Designing a minibinder against urease subunit gamma

The target was the gamma subunit of bacterial urease, the enzyme that hydrolyses urea. Its binding site was mostly helical, with a short strand alongside, and mixed nonpolar side chains with polar and charged ones.

Target sequence: MTPTELDRLTIFTAAELARRRRARGWKLTHPEALAIICDEMHEAARGGAPYEEVVRVGQSILTADDVLDGVPELVATVKIECLFGDGMRILHVEGPIGPGRSGPTSKGERDEAR

Starting minibinder, 66 residues: MDEIIELYKQAAKNPENFSENSVLAFFFMLEALKDELSDEELKEAEKGLKKLSDYYPDYYRRFFGR

Predicted starting complex, target first:
């Protein structure tokens, strides 16, 4: 198994365990949140999403409501290598865990560009 | 389980083949599965996690400080 495949299998396995905890309604720890974000990005790229969409996927999986206090700051930047149709690319995702959905300051759905 | 322990063995052997994102993944998997591991499997997992954490020390110190 290639190094990239080993790393991906590791992230996938951790993400599956973390998803079981999320399904119980538990707020996620730092390792659990990171594993899920990385796995969702890996899958989106493999599924054909372009670079910019994979970044948006990484930023849309979790909000502060989903995680324990302090976790958004611990996962401030994610550097991740994803397999796209034209090869491997490195992505840098800033602030993947956004504010909660308690009002208009959340990332939520938007009609405008940005 | 044998597949998961093999990942830890690979991390011990060639930590450079894993991303820094795997450090916390290995830590979490060990915490989640420790009650299902034999003493021998636990030893292998702790060895792999330690080797990988040493390779990426910025992620390591908080989880190995105890």
């Amino acid at each position: 198994m290639t190094p990239t495949e080993l790393d991906r299998l590791t992230i996938f396995t951790a993400a599956e365990l973390a998803r079981r905890r999320r399904a119980r309604g538990w707020k996620l720890t730092h390792p659990e949140a990171l594993a899920i974000i990385c796995d969702e990005m890996h899958e989106a790229a493999r599924g054909g999403a372009p670079y910019e969409e994979v970044v948006r996927v990484g930023q849309s999986i979790l909000t502060a409501d989903d995680v324990l206090d302090g976790v958004p700051e611990l996962v401030a930047t994610v550097k991740i290598e994803c397999l796209f149709g034209d090869g491997m690319r490195i992505l840098h995702v800033e602030g993947p865990i956004g504010p909660g959905r308690s009002g208009p300051t959340s990332k939520g759905e938007r009609d405008e560009a940005r | 389980m044998d597949e998961i322990i093999e990942l830890y063995k690979q991390a011990a052997k060639n930590p450079e083949n894993f991303s820094e994102n795997s450090v916390l993944a290995f830590f979490f998997m060990l915490e989640a599965l420790k009650d299902e591991l034999s003493d021998e499997e636990l030893k292998e997992a702790e060895k792999g996690l330690k080797k990988l954490s040493d390779y990426y020390p910025d992620y390591y110190r908080r989880f190995f400080g105890r």

In the starting model, the binder's helix 2 lay across the site, flanked by helices 1 and 4 and by the loop leading into helix 2. Each step made one or more replacements in the parent, the best design up to that point. All structures, and all verdicts on whether binding rose, fell or held, were computed rather than measured.

The first step changed serine 19 to asparagine and phenylalanine 63 to aspartate, a pair I'd call a heavy loser for predicted binding. In the binder's loop, Ser19 had hydrogen-bonded to target Asp7 through both backbone and side chain, while Asn19 kept only the side-chain bond. In helix 4, Asp63 gave up the ring's packing against target Pro31. Either loss could have mattered, and the parent stayed.

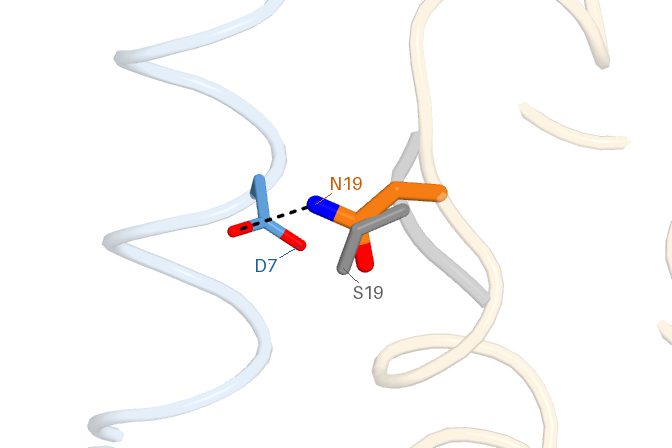
Serine 19 to asparagine beside target Asp7, with the old side chain gray, the new one orange and the target blue. Each close-up shows one of several predicted models, with close polar atoms joined by dashes; a bond that most other predictions lack is treated as absent in the text.

What leucine 37 to phenylalanine did, basically, was boost predicted binding. Neither side chain at this binder loop position made steady contact with the target, so the contacts did not explain the gain. This design became the parent.

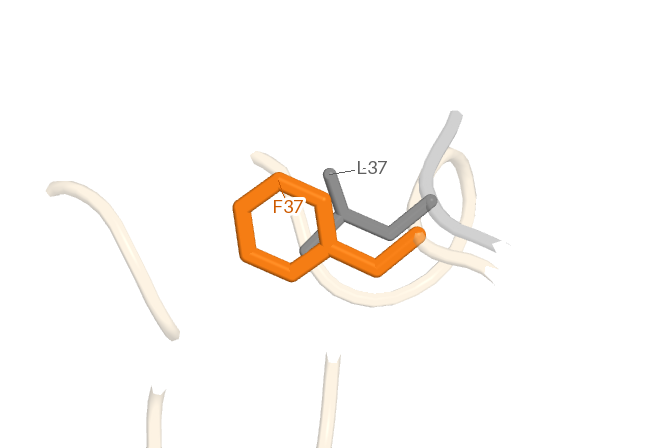
Leucine 37 to phenylalanine, with no target residue near enough to draw.

Next came isoleucine 4 to leucine, glutamate 20 to asparagine, tyrosine 59 to phenylalanine and arginine 62 to alanine. According to the prediction, they made the binder far worse at holding the target. Binder Ile4 had rested on target Thr13, and Arg62 had hydrogen-bonded to the backbone of target Leu74, while Glu20 and Tyr59 only grazed the surface. The variant could not be placed reliably and was dropped, with no single replacement identifiable as the cause.

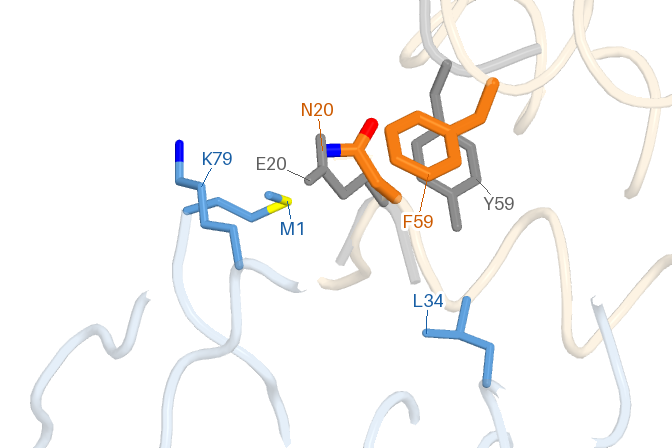
Tyrosine 59 to phenylalanine and glutamate 20 to asparagine, overlaid on the parent's pose near target Leu34 and Lys79.

When serine 19 to asparagine was introduced alone, the computed verdict was severe impairment. Yet Asn19 kept both hydrogen bonds to target Asp7 and also packed against it, so the contacts offered no explanation. Perhaps the small serine fitted this loop with less strain. Ser19 was retained.

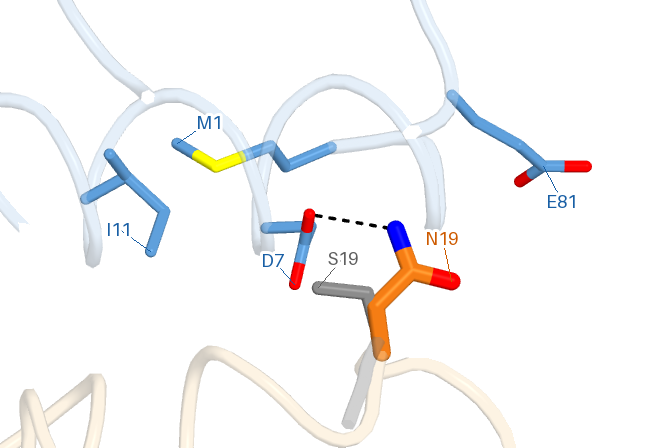
Serine 19 to asparagine among target Met1, Asp7, Ile11 and Glu81.

With leucine 24 to valine, the binder was expected to bind less tightly. From helix 2, Leu24 had reached target His30, Pro31 and Leu34. The shorter valine missed His30, although binder Phe28 picked up target Pro31. Valine branches close to the backbone and tends to suit helices poorly, which may have mattered more than its reach. It was not kept.

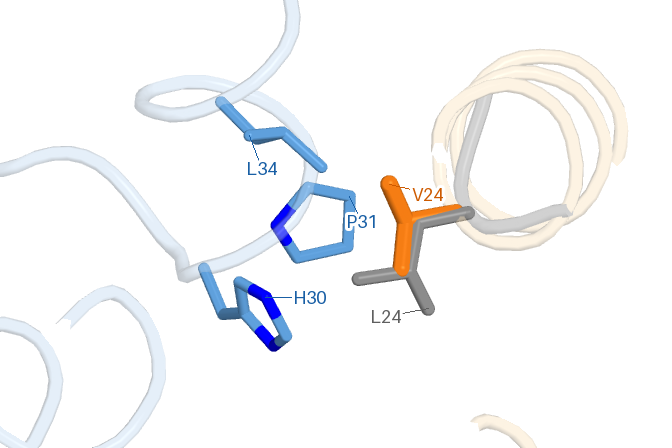
Leucine 24 to valine facing target His30, Pro31 and Leu34.

Following asparagine 17 to serine, serine 19 to lysine, serine 22 to lysine and arginine 62 to methionine, predicted affinity fell far below the parent's. No dependable bound arrangement emerged, and the set was discarded. Binder Ser19 and Ser22 had both hydrogen-bonded to target Asp7. Lysine complements aspartate in charge, but was plausibly too long for these places, though the other replacements may have shared the blame.

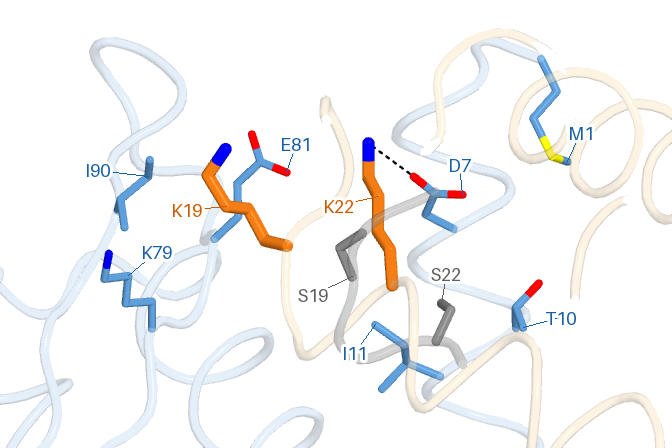
Serines 19 and 22 to lysine, with target residues including Asp7, Thr10 and Ile11.

I'd call methionine 29 to leucine about neutral for predicted binding. Both side chains lay against target Thr13 and Ala14 from helix 2, suggesting that either medium-sized nonpolar residue could cover this patch. The parent kept its methionine.

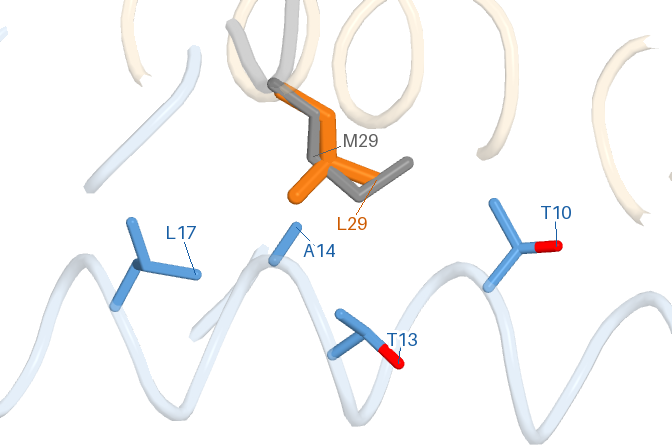
Methionine 29 to leucine near target Thr10, Thr13, Ala14 and Leu17.

What glutamine 10 to tyrosine and phenylalanine 28 to asparagine did together was sharply reduce modelled binding. Tyr10, in helix 1, preserved the contact with target Leu6. Binder Phe28 had spread across target Ala14, Leu17, Ala18, Arg21 and Glu32, whereas Asn28 reached only Ala14 and Glu32. A new hydrogen bond to the Ala14 backbone and fresh packing by binder Ala25 and Phe27 did not rescue the pair. Lost nonpolar cover was a likely cause, though it was not tested alone.

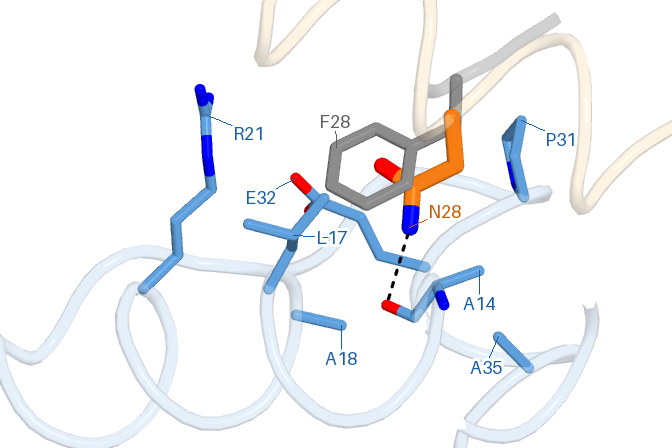
Phenylalanine 28 to asparagine, with target residues including Ala14, Leu17, Arg21 and Glu32.

The next step combined aspartate 2 to serine, leucine 24 to alanine, phenylalanine 27 to histidine and methionine 29 to leucine. According to the prediction, the binder became better at holding the target. Ala24 touched only target Pro31, which binder Phe64 now also met. Ser2 and His27 made no lasting target contact, and Leu29 packed as methionine had. A small, helix-friendly alanine may have let helix 4 settle closer, but the credit belonged to the group. All four were carried forward.

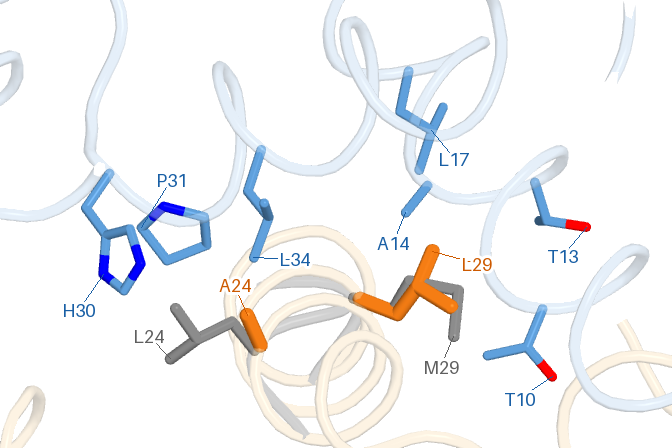
Methionine 29 to leucine and leucine 24 to alanine, with target residues including Thr13, Ala14 and Pro31.

When phenylalanine 18 to lysine was introduced, the verdict for predicted binding was a large impairment. From the binder's loop, Phe18 had leaned on target Leu6 and Asp7, and the lysine variant found no convincing placement. The ring may have both supplied packing and sheltered the neighbouring hydrogen bonds from water, which a flexible, charged chain would do poorly. Phe18 stayed.

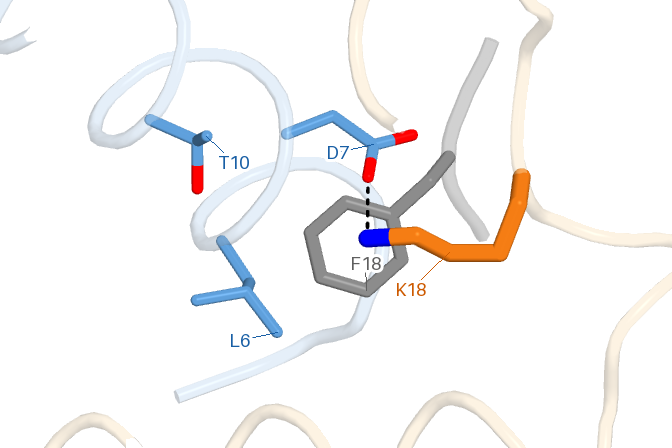
Phenylalanine 18 to lysine beside target Leu6, Asp7 and Thr10.

With methionine 1 to aspartate and tyrosine 59 to phenylalanine, the binder was expected to bind much more tightly. Position 1 had no steady target contact either way, and Phe59, in helix 4, merely brushed target Leu34. The larger change was at binder Phe63, which left target Leu74, packed against target Pro31 and Leu34, and gained a backbone hydrogen bond to target His30. Removing the tyrosine hydroxyl may have reseated helix 4, although a contribution from Asp1 could not be excluded. Both replacements entered the parent.

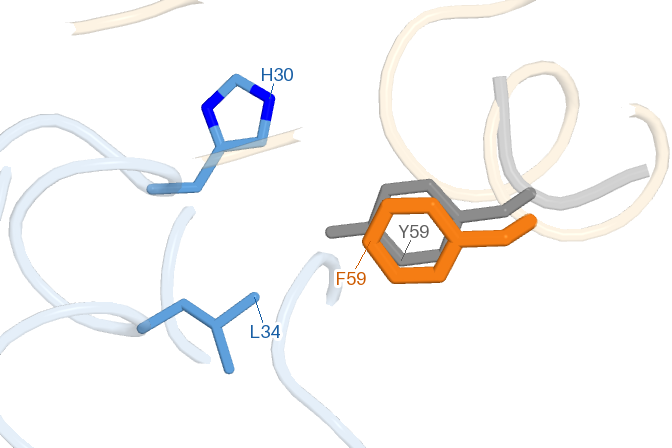
Tyrosine 59 to phenylalanine near target His30 and Leu34.

Following phenylalanine 64 to tyrosine, computed affinity decreased relative to the parent. The helix 4 ring lost its hold on target Pro31, and a new contact between binder Asn21 and target Leu34 did not compensate. The added hydroxyl probably fitted poorly where the plain ring had met the nonpolar proline, and Phe64 was kept.

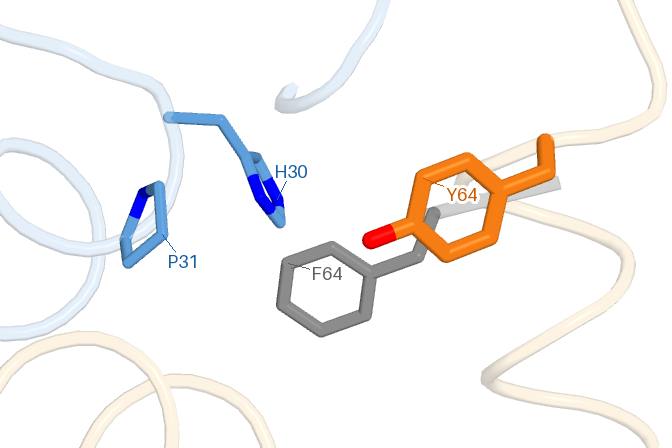
Phenylalanine 64 to tyrosine beside target His30 and Pro31.

I'd call phenylalanine 28 to leucine roughly neutral for modelled binding. Leu28 kept target Ala14, Leu17 and Glu32, let go of Ala18 and Arg21, and added Pro31, while binder Ala32 gained target Leu17. Set beside the asparagine variant, this suggested that nonpolar bulk mattered more here than an aromatic ring. The parent was unchanged.

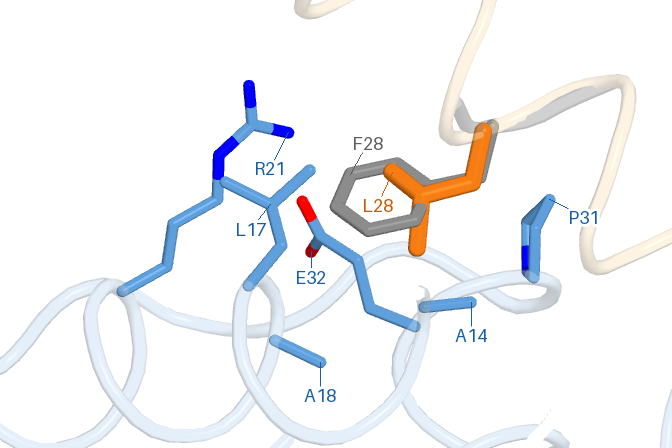
Phenylalanine 28 to leucine, with target residues including Ala14, Leu17, Pro31 and Glu32.

What phenylalanine 26 to glycine did, basically, was reduce predicted binding. Removing the side chain ended its packing against target Thr10. Farther away, binder Ala24 lost target Pro31 and binder Phe63 lost target Val75. Glycine's flexibility may have loosened helix 2 as well as leaving a gap, and the replacement was rejected.

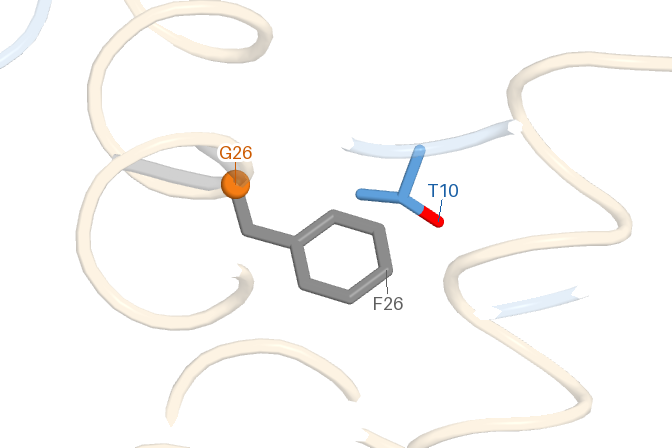
Phenylalanine 26 to glycine next to target Thr10.

Another step changed leucine 7 to threonine, asparagine 17 to isoleucine, serine 19 to tyrosine and phenylalanine 26 to threonine. By the prediction, this made the binder much worse at holding the target, with no reliable complex to inspect. In the retained parent, Leu7 and Phe26 both covered target Thr10, Asn17 met target Pro3, and Ser19 bonded to target Asp7. Shrinking the nonpolar residues while enlarging the serine plausibly upset this whole stretch.

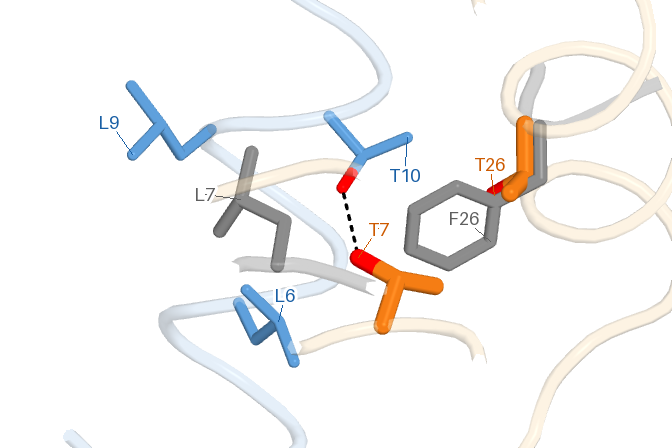
Leucine 7 and phenylalanine 26 to threonine, near target Leu6, Leu9 and Thr10.

When glutamine 10 to valine, alanine 32 to tryptophan, phenylalanine 63 to histidine and phenylalanine 64 to tyrosine were introduced, the computed verdict was major impairment. Val10 scarcely reached target Leu6. Trp32 packed against target Leu17 and Arg21, but binder Phe28 lost target Ala18 and Arg21, perhaps through crowding. His63 hydrogen-bonded to the backbone of target Leu74 while surrendering target Pro31, Leu34 and Val75. Tyr64, already unfavorable alone, traded target Pro31 for His30. None was carried forward.

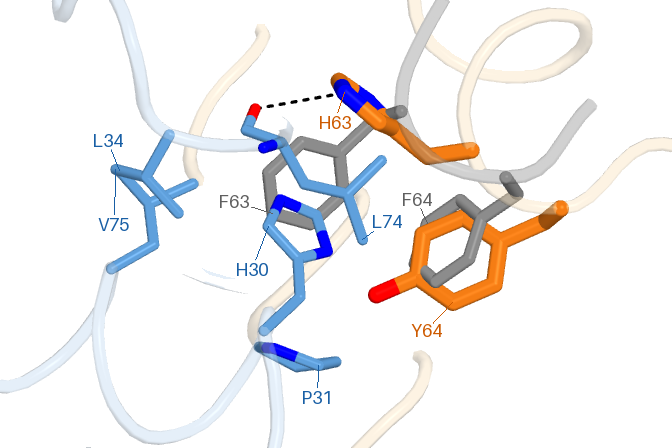
Phenylalanine 63 to histidine and phenylalanine 64 to tyrosine, with target His30, Pro31, Leu34, Leu74 and Val75.

With glutamate 20 to tyrosine and asparagine 21 to glutamine, the binder was expected to bind far less tightly. Both new residues, at the start of helix 2, hydrogen-bonded to the backbone of target Lys79, and Gln21 touched target Leu34 as well as Cys38. However, binder Phe63 lost its bond to target His30 and its packing against Leu34 and Val75. The larger side chains may have gained local contacts at the expense of helix 4. The parent stayed.

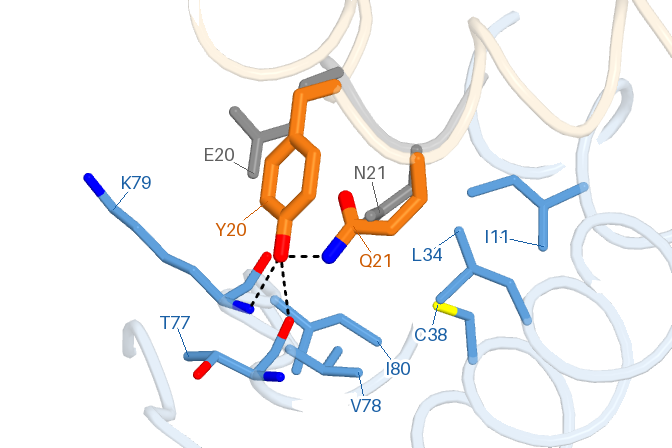
Asparagine 21 to glutamine and glutamate 20 to tyrosine, with target residues including Leu34, Cys38 and Lys79.

Following serine 19 to leucine and asparagine 21 to isoleucine, predicted affinity dropped steeply from the parent's, and the binder's position became uncertain. Neither nonpolar side chain could reproduce the original hydrogen bonds to target Asp7 and the Lys79 backbone, a likely reason for the loss. The pair was discarded.

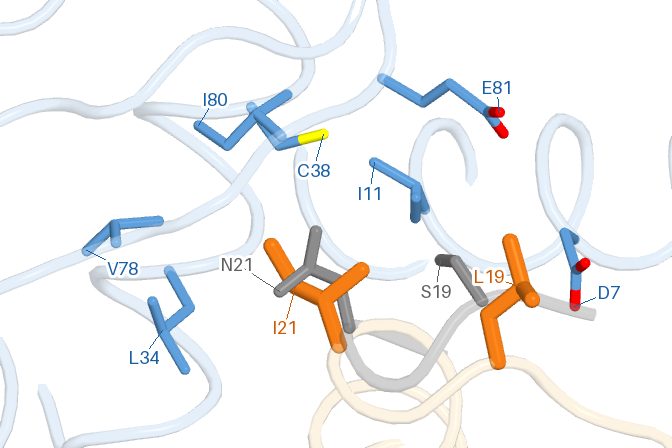
Asparagine 21 to isoleucine and serine 19 to leucine, with target residues including Asp7, Ile11 and Cys38.

Then came phenylalanine 18 to tyrosine, serine 22 to histidine, phenylalanine 26 to histidine and leucine 29 to phenylalanine, a set I'd call a heavy loser for predicted binding. The parent's residues had lined the target helix from Leu6 to Ala14, and the variant gave no trustworthy placement. Extra bulk at binder positions 22 and 29, or extra polarity at 18 and 26, could have been responsible. It was not kept.

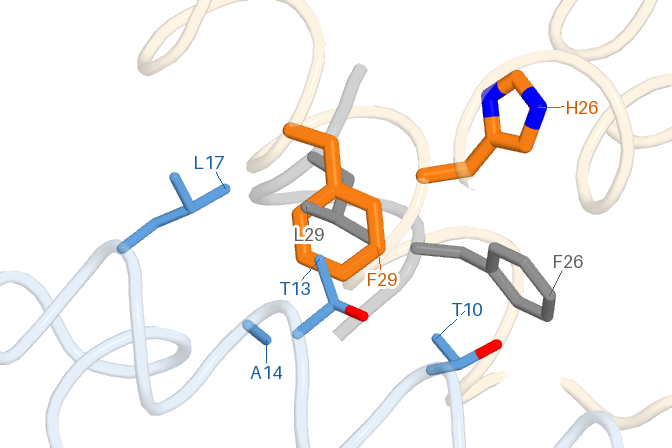
Leucine 29 to phenylalanine and phenylalanine 26 to histidine, near target Thr10, Thr13, Ala14 and Leu17.

The best design overall was the parent formed by methionine 1 to aspartate and tyrosine 59 to phenylalanine, which also carried Ser2, Ala24, His27, Leu29 and Phe37. It was predicted to bind far better than the start, with a confidently modelled interface.

Final sequence: DSEIIELYKQAAKNPENFSENSVAAFHFLLEALKDEFSDEELKEAEKGLKKLSDYYPDFYRRFFGR

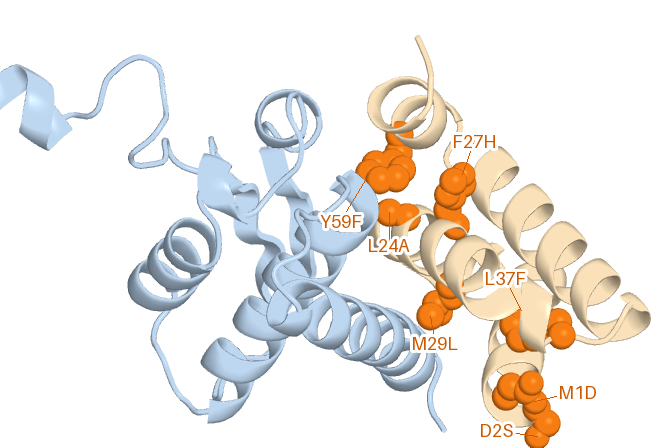
The final complex, with the target pale blue, the binder pale orange and side chains that differ from the start as orange spheres.

Taken together, the predictions favored a binder with compact polar anchors: Ser19 and Ser22 for target Asp7, and Asn21 for the backbone of target Lys79, although only Ser19 was tested alone. Around these they favored nonpolar cover, with Phe18 on target Leu6, Leu7 and Phe26 on target Thr10, phenylalanine or leucine at 28 over target Ala14 and Leu17, and leucine or methionine at 29. Near target Pro31, the preferred arrangement was a small Ala24 with plain phenylalanine rings at binder positions 59, 63 and 64.

The predictions disfavored enlarging the polar anchors, putting lysine at binder position 18, valine at 24 or glycine at 26, and adding a hydroxyl at 64. Designs with polar residues at 28 or 63 also fared badly, always alongside other replacements. An added contact was no guarantee of a predicted gain, and the favored designs left the polar anchors intact while changing the residues around and beyond them.